Designing a minibinder for a Thermocrispum WXG100 protein

The target is a WXG100 family type VII secretion target protein from Thermocrispum, or possibly one domain of it.

Target sequence: MDAIRYAYEDIDQVVAYLKQVAQDIMDEANRLRSSVESSMSDWTGDTADMYYKLSDDLVADLQNNKEWLNQAATILKERADAMYEQDHAGARNMPGA

Its binding site is a long, mostly helical surface of hydrophobic side chains interspersed with polar and charged ones. The binder is an 82-residue minibinder that lays two helices along it.

Starting binder: SLLAIVPKLPPHKPKIRAALRKMEKAAEEAKDADDDDDDDDDDDDEKEEEGKERFKAAKKESKEIQKEMQEDVLEEIEDFPQ

Here is the predicted structure of the unmutated complex.
């Protein structure tokens, strides 16, 4: 077993970990949204509107970070797939030059 | 190596959670203050501004932690595959 195969397995583990971190961040964002709704459901006025808006902005920031992490995981997976495709397609040429 | 990403990311999750809890506390405190009939207090502007600053600071802290997480991920990705 060579280092190339170990690197592919390592990439899959990192991809899974990034997706889990992205899900954990989304869970925290959902927890914040639920907490604000529970604390603010009967609260109205300019100050309450400000806190609703700021909490929405932060949830959006967390969602953007989750999407960013998923994109990073996708890039890593695409690189791993391309390396596997080269190895399995028999396109590896090692000319005796 | 990409394995170096794994230990860097767990510290960022507790920091994000802590920032979100600061925001929850600020919301609870703002609602409690709203029940006190603050119209006659000369610190109404200070309470509103303090609430805004506390919430903004927690949001900024969360965003900075998220940026640090992204920079750590990018640094390791750029090192691999070399």

All structures here are modeled, so every effect on binding is a prediction and not a measurement. Each mutant is made from the working design, the best binder so far, and compared with it. Target residues are labelled as such; all others are the binder's.

Q70, in the second helix, hydrogen-bonds to target N65 and rests against target W68. What does Q70→M do?

Result: The mutant is far less likely to bind, by the model, and is dropped. No reliable placement emerges, so its contacts are unknown. Methionine lacks glutamine's amide, which suggests that the hydrogen bond matters.

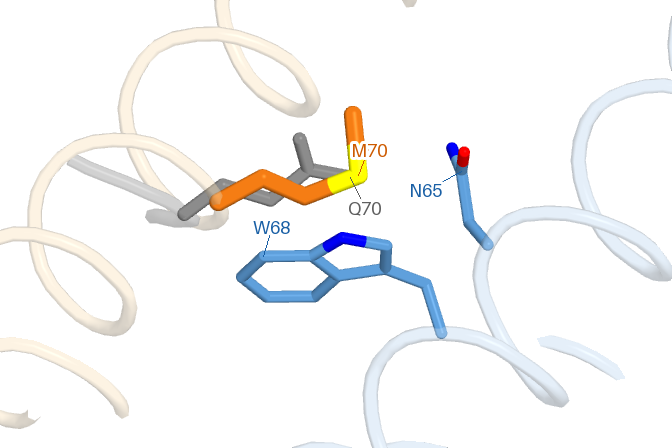
Q70→M beside target N65 and W68, with the old side chain gray, the new one orange and target residues blue. Here and below, any dashes link polar atoms that lie close in one sampled model; only those that persist from model to model count as bonds in the text.

In the first helix, E24 touches target L32 and S35, and A30 touches target Y51; near the binder's end, P81 meets target R79. How does E24→T/A30→M/P81→F fare?

Result: The calculation favors it, and it becomes the working design. T24 only grazes the target, M30 lies against target W43 and T47, and F81 spreads over target L76, R79 and M83. The larger hydrophobic side chains may bury more surface, but no single edit can be credited.

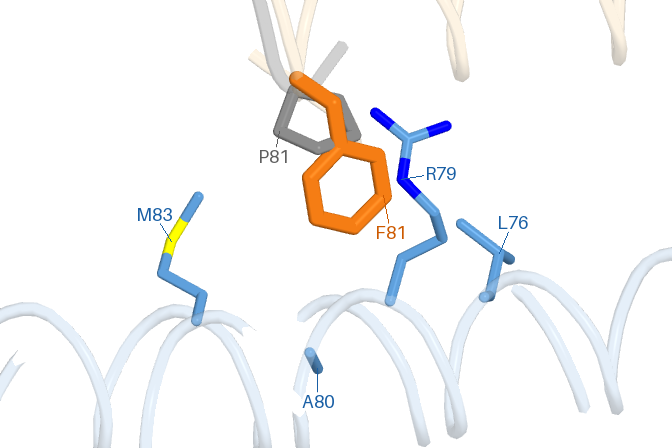
P81→F with target L76, R79, A80 and M83.

L74, in the second helix, leans on target W68. What follows from L74→P?

Result: It is strongly disfavored by the calculation, and L74 stays. Proline still touches target W68, so contacts do not explain the drop. Lacking a backbone amide hydrogen, it probably disrupts the helix.

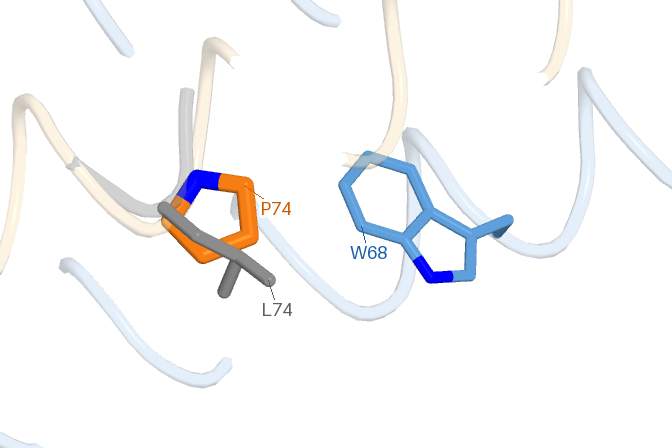
L74→P with target W68.

F81 covers target L76, R79 and M83. What happens with F81→T?

Result: The prediction is essentially unchanged, and F81 is kept. Threonine retains only target R79 but hydrogen-bonds to it, while F80 picks up target L76 and A80. These gains may offset the missing ring.

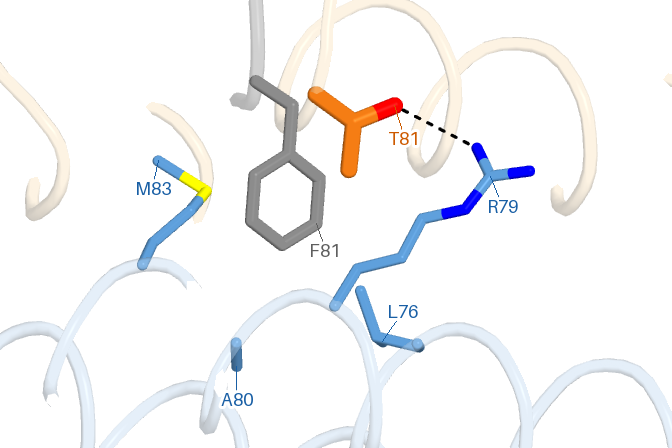
F81→T with target L76, R79, A80 and M83.

Starting from the same phenylalanine and its contacts, what about F81→L?

Result: This mutant is about as likely to bind, by the model, and is not adopted. Leucine touches target R79, and F80 takes over target L76 and M83, so the neighbor again seems to compensate.

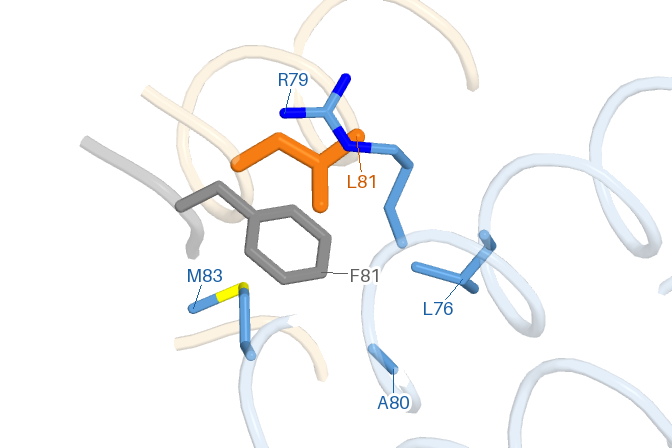
F81→L with target L76, R79, A80 and M83.

F81→Y adds a hydroxyl to the ring lying on target L76, R79 and M83. How does it compare?

Result: The calculation has no real preference, so F81 remains. Tyrosine keeps those contacts and hydrogen-bonds to the backbone of target L76. That bond may only repay the cost of taking the hydroxyl out of water.

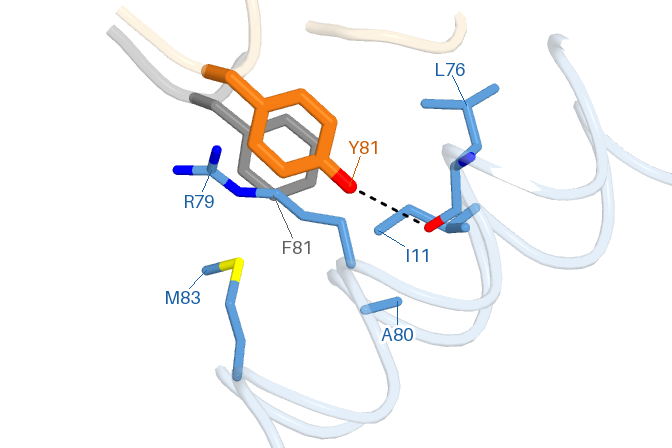
F81→Y with target I11, L76, R79, A80 and M83.

S1, just ahead of the first helix, only brushes target D10. What does S1→Y do?

Result: Binding becomes less likely, by the model, and S1 stays. Tyrosine finds no lasting partner, while L2 loses target L76 and L3 loses target Q13. The bulky ring may unsettle this end of the helix, despite contacts gained farther along.

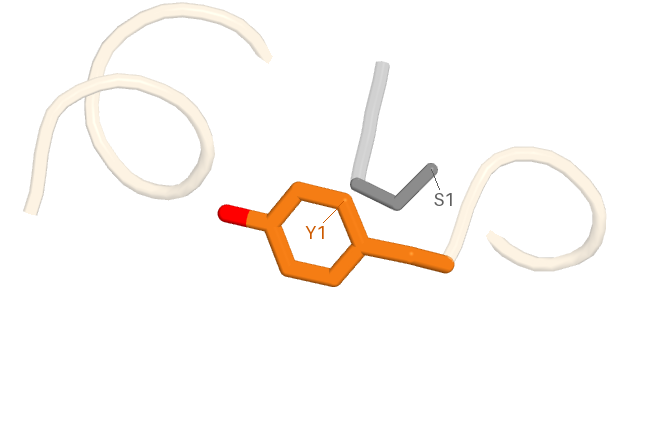
S1→Y, with the old binder laid onto the new pose and no target residue near enough to draw.

K56, in the second helix, lies against target L54. What is the effect of K56→R?

Result: The prediction hardly moves, and K56 is retained. Arginine skims target M50 and L54. Both side chains are long and positive, and the position appears peripheral.

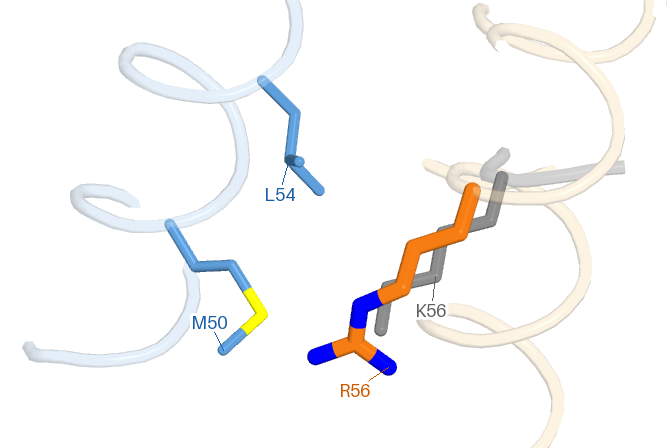
K56→R with target M50 and L54.

In the first helix, I5 contacts target V14; in the second, E48 hydrogen-bonds to target T47 and I77 touches target L76. How does I5→S/E48→S/I77→L fare?

Result: The calculation disfavors the combination, which is dropped. S5 has no stable contact, S48 loses the hydrogen bond, and L77 still meets target L76. The serines may be too short for their partners, though the edits cannot be separated.

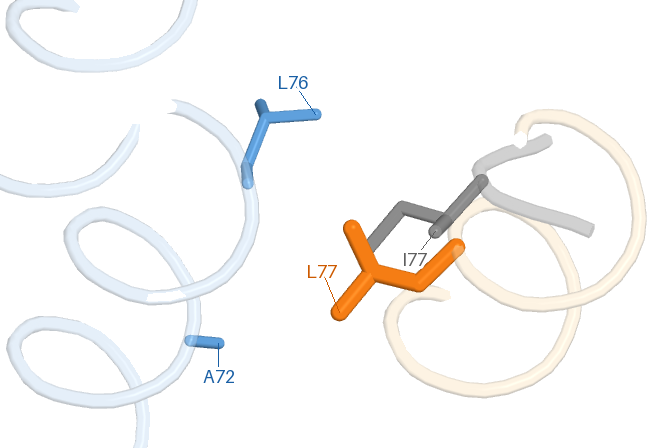
I77→L with target A72 and L76.

K52, in the second helix, rests on target M50. What comes of K52→R?

Result: Binding is about equally likely, by the model, so K52 stays. Arginine also rests on target M50, probably because either residue offers a similar hydrocarbon stem.

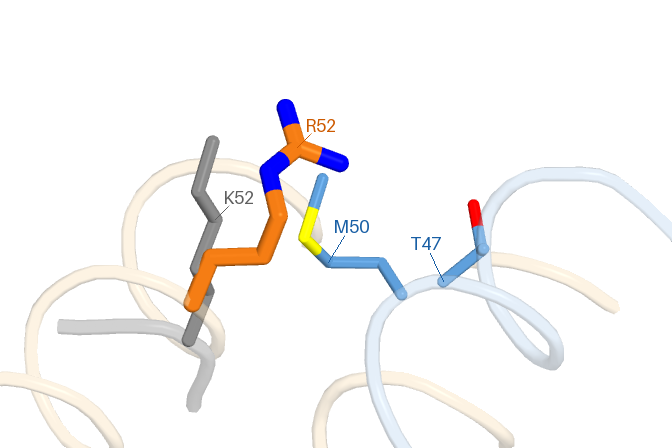
K52→R with target T47 and M50.

F55, in the second helix, sits against target Y51 and L54. What does F55→I do?

Result: The mutant is more likely to bind, by the model, and becomes the working design. Isoleucine keeps both partners, M23 gains target Y51 and S55, and R17 forms a salt bridge with target E28, although P10 and E48 lose some packing. A smaller hydrophobic side chain may let the first helix settle closer.

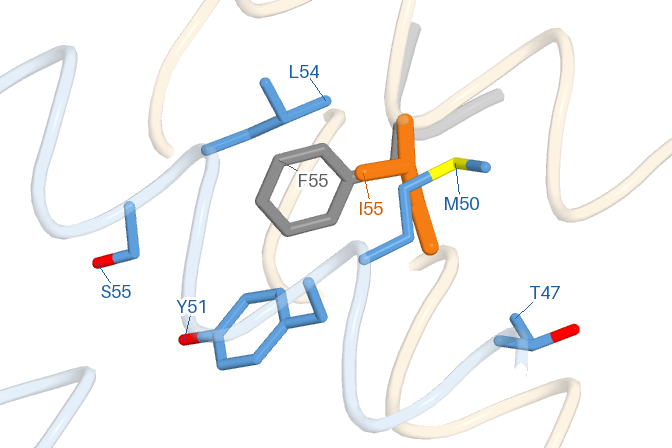
F55→I with target T47, M50, Y51, L54 and S55.

Q66, in the second helix, touches target D61 and L62 and hydrogen-bonds to target N65. How does Q66→K compare?

Result: It is disfavored by the calculation, and Q66 is kept. Lysine forms a salt bridge with target D61 but gives up the hydrogen bond and the contact with target L62; R17 also loses its salt bridge. The new charge pair apparently cannot replace a well-placed amide.

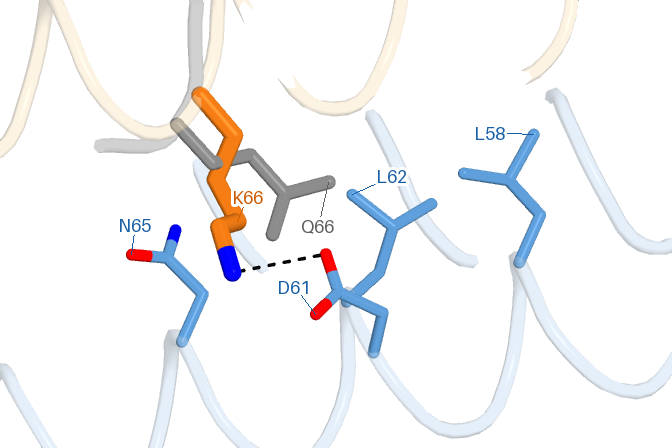
Q66→K with target L58, D61, L62 and N65.

M69, a helical turn farther on, makes only glancing contact with target L18 and N65. What happens with M69→Q?

Result: The calculation favors this edit, and it joins the working design. Glutamine hydrogen-bonds to target N65, while M23 gains target L32 and F80 gains target I11. An amide, able to donate and accept hydrogen bonds, plausibly suits the asparagine better than a loosely seated methionine.

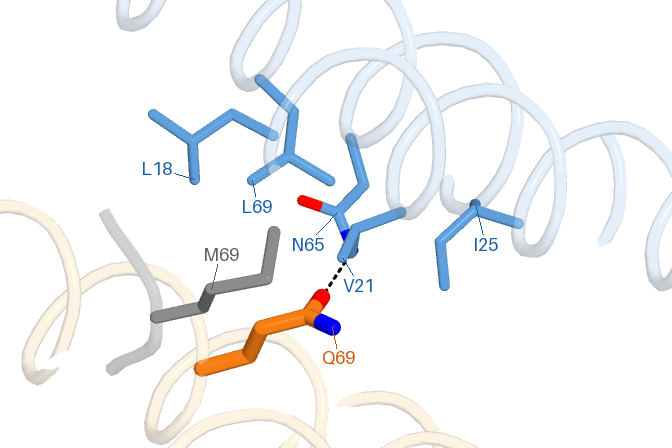
M69→Q with target L18, V21, I25, N65 and L69.

R21, in the first helix, has no lasting contact, I77 now grazes target A72 and L76, and F81 covers target L76, R79, A80 and M83. What follows from R21→Y/I77→E/F81→Q?

Result: By the model, this mutant is less likely to bind, and it is set aside. Y21 hydrogen-bonds to target E28 and touches target L32, but neither E77 nor Q81 holds on to the target. Making both positions polar may uncover the hydrophobic patch around target L76, although no edit is tested alone.

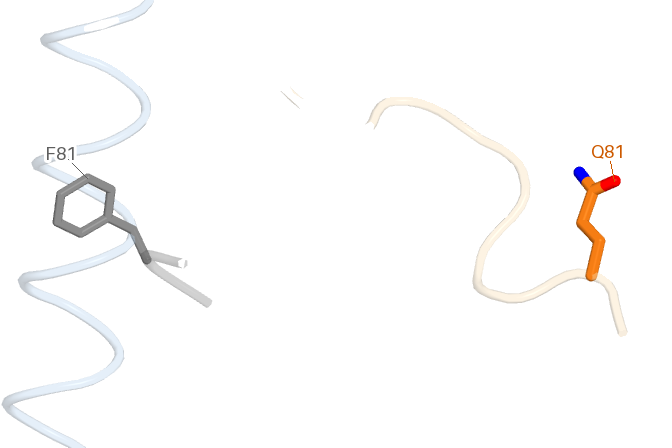
F81→Q, with the old binder laid onto the new pose and no target residue near enough to draw.

In the first helix, L20 contacts target E28, L58 and L62; in the second, K56 skims target M50 and L54, and F80 touches target I11. How does L20→A/K56→S/F80→L fare?

Result: The set is disfavored by the calculation and is not kept. A20 scarcely reaches target L58, S56 remains marginal, and L80 meets target I11, V14 and L76. Lost packing at position 20 is a plausible cause, but the other edits may contribute.

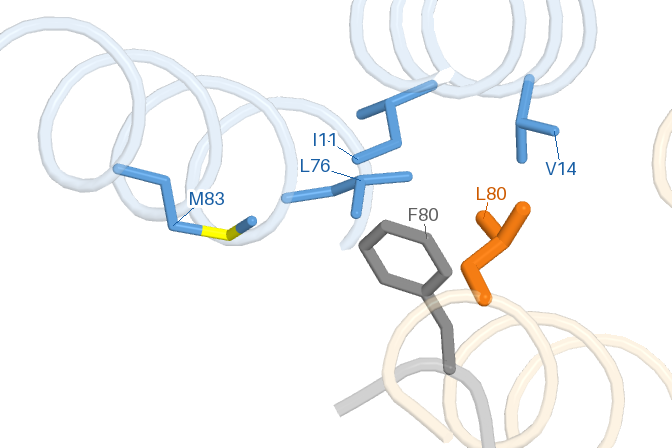
F80→L with target I11, V14, L76 and M83.

A27, in the first helix, lies against target Y51. What is the effect of A27→V?

Result: Binding is far less likely, by the model, and A27 stays. Valine touches target W43 as well as Y51, but M23 shifts from target L32 and L58 to target L54 and S55, and K31 loses target M40. The branched side chain probably crowds a tight spot, and valine also suits helices less well than alanine.

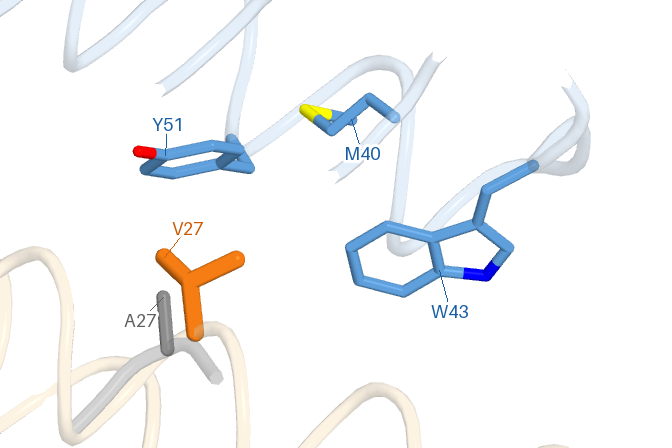
A27→V with target M40, W43 and Y51.

The best design overall carries E24→T/A30→M/F55→I/M69→Q/P81→F. It is far more likely to bind than the starting binder, by the model, and its interface is predicted with confidence.

Final binder: SLLAIVPKLPPHKPKIRAALRKMTKAAEEMKDADDDDDDDDDDDDEKEEEGKERIKAAKKESKEIQKEQQEDVLEEIEDFFQ

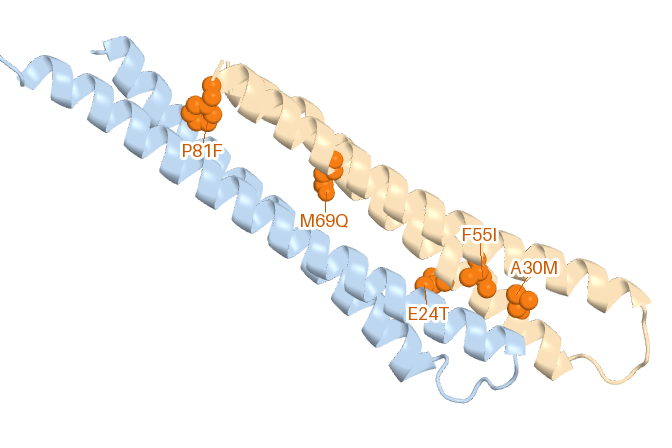
The final complex, with the target pale blue, the binder pale orange and side chains that differ from the start as orange spheres.

Against this target, the predictions favor two unbroken helices with closely fitted hydrophobic side chains. L20 and M23 meet target L58, A27 and I55 meet target Y51, M30 meets target W43, and V73 and L74 meet target W68. Larger is not always better: alanine is strongly preferred to valine at 27, and isoleucine is preferred to phenylalanine at 55. Around target N65, the predictions favor hydrogen-bonding glutamines at 66, 69 and 70.

Position 81 accepts phenylalanine, tyrosine, leucine or threonine, and positions 52 and 56 take lysine or arginine. The calculations argue against proline at 74, methionine at 70, lysine at 66 and tyrosine at 1. Less certainly, since those edits come in groups, they also argue against shortening the side chains at 5, 20 and 48, or making 77 and 81 polar together.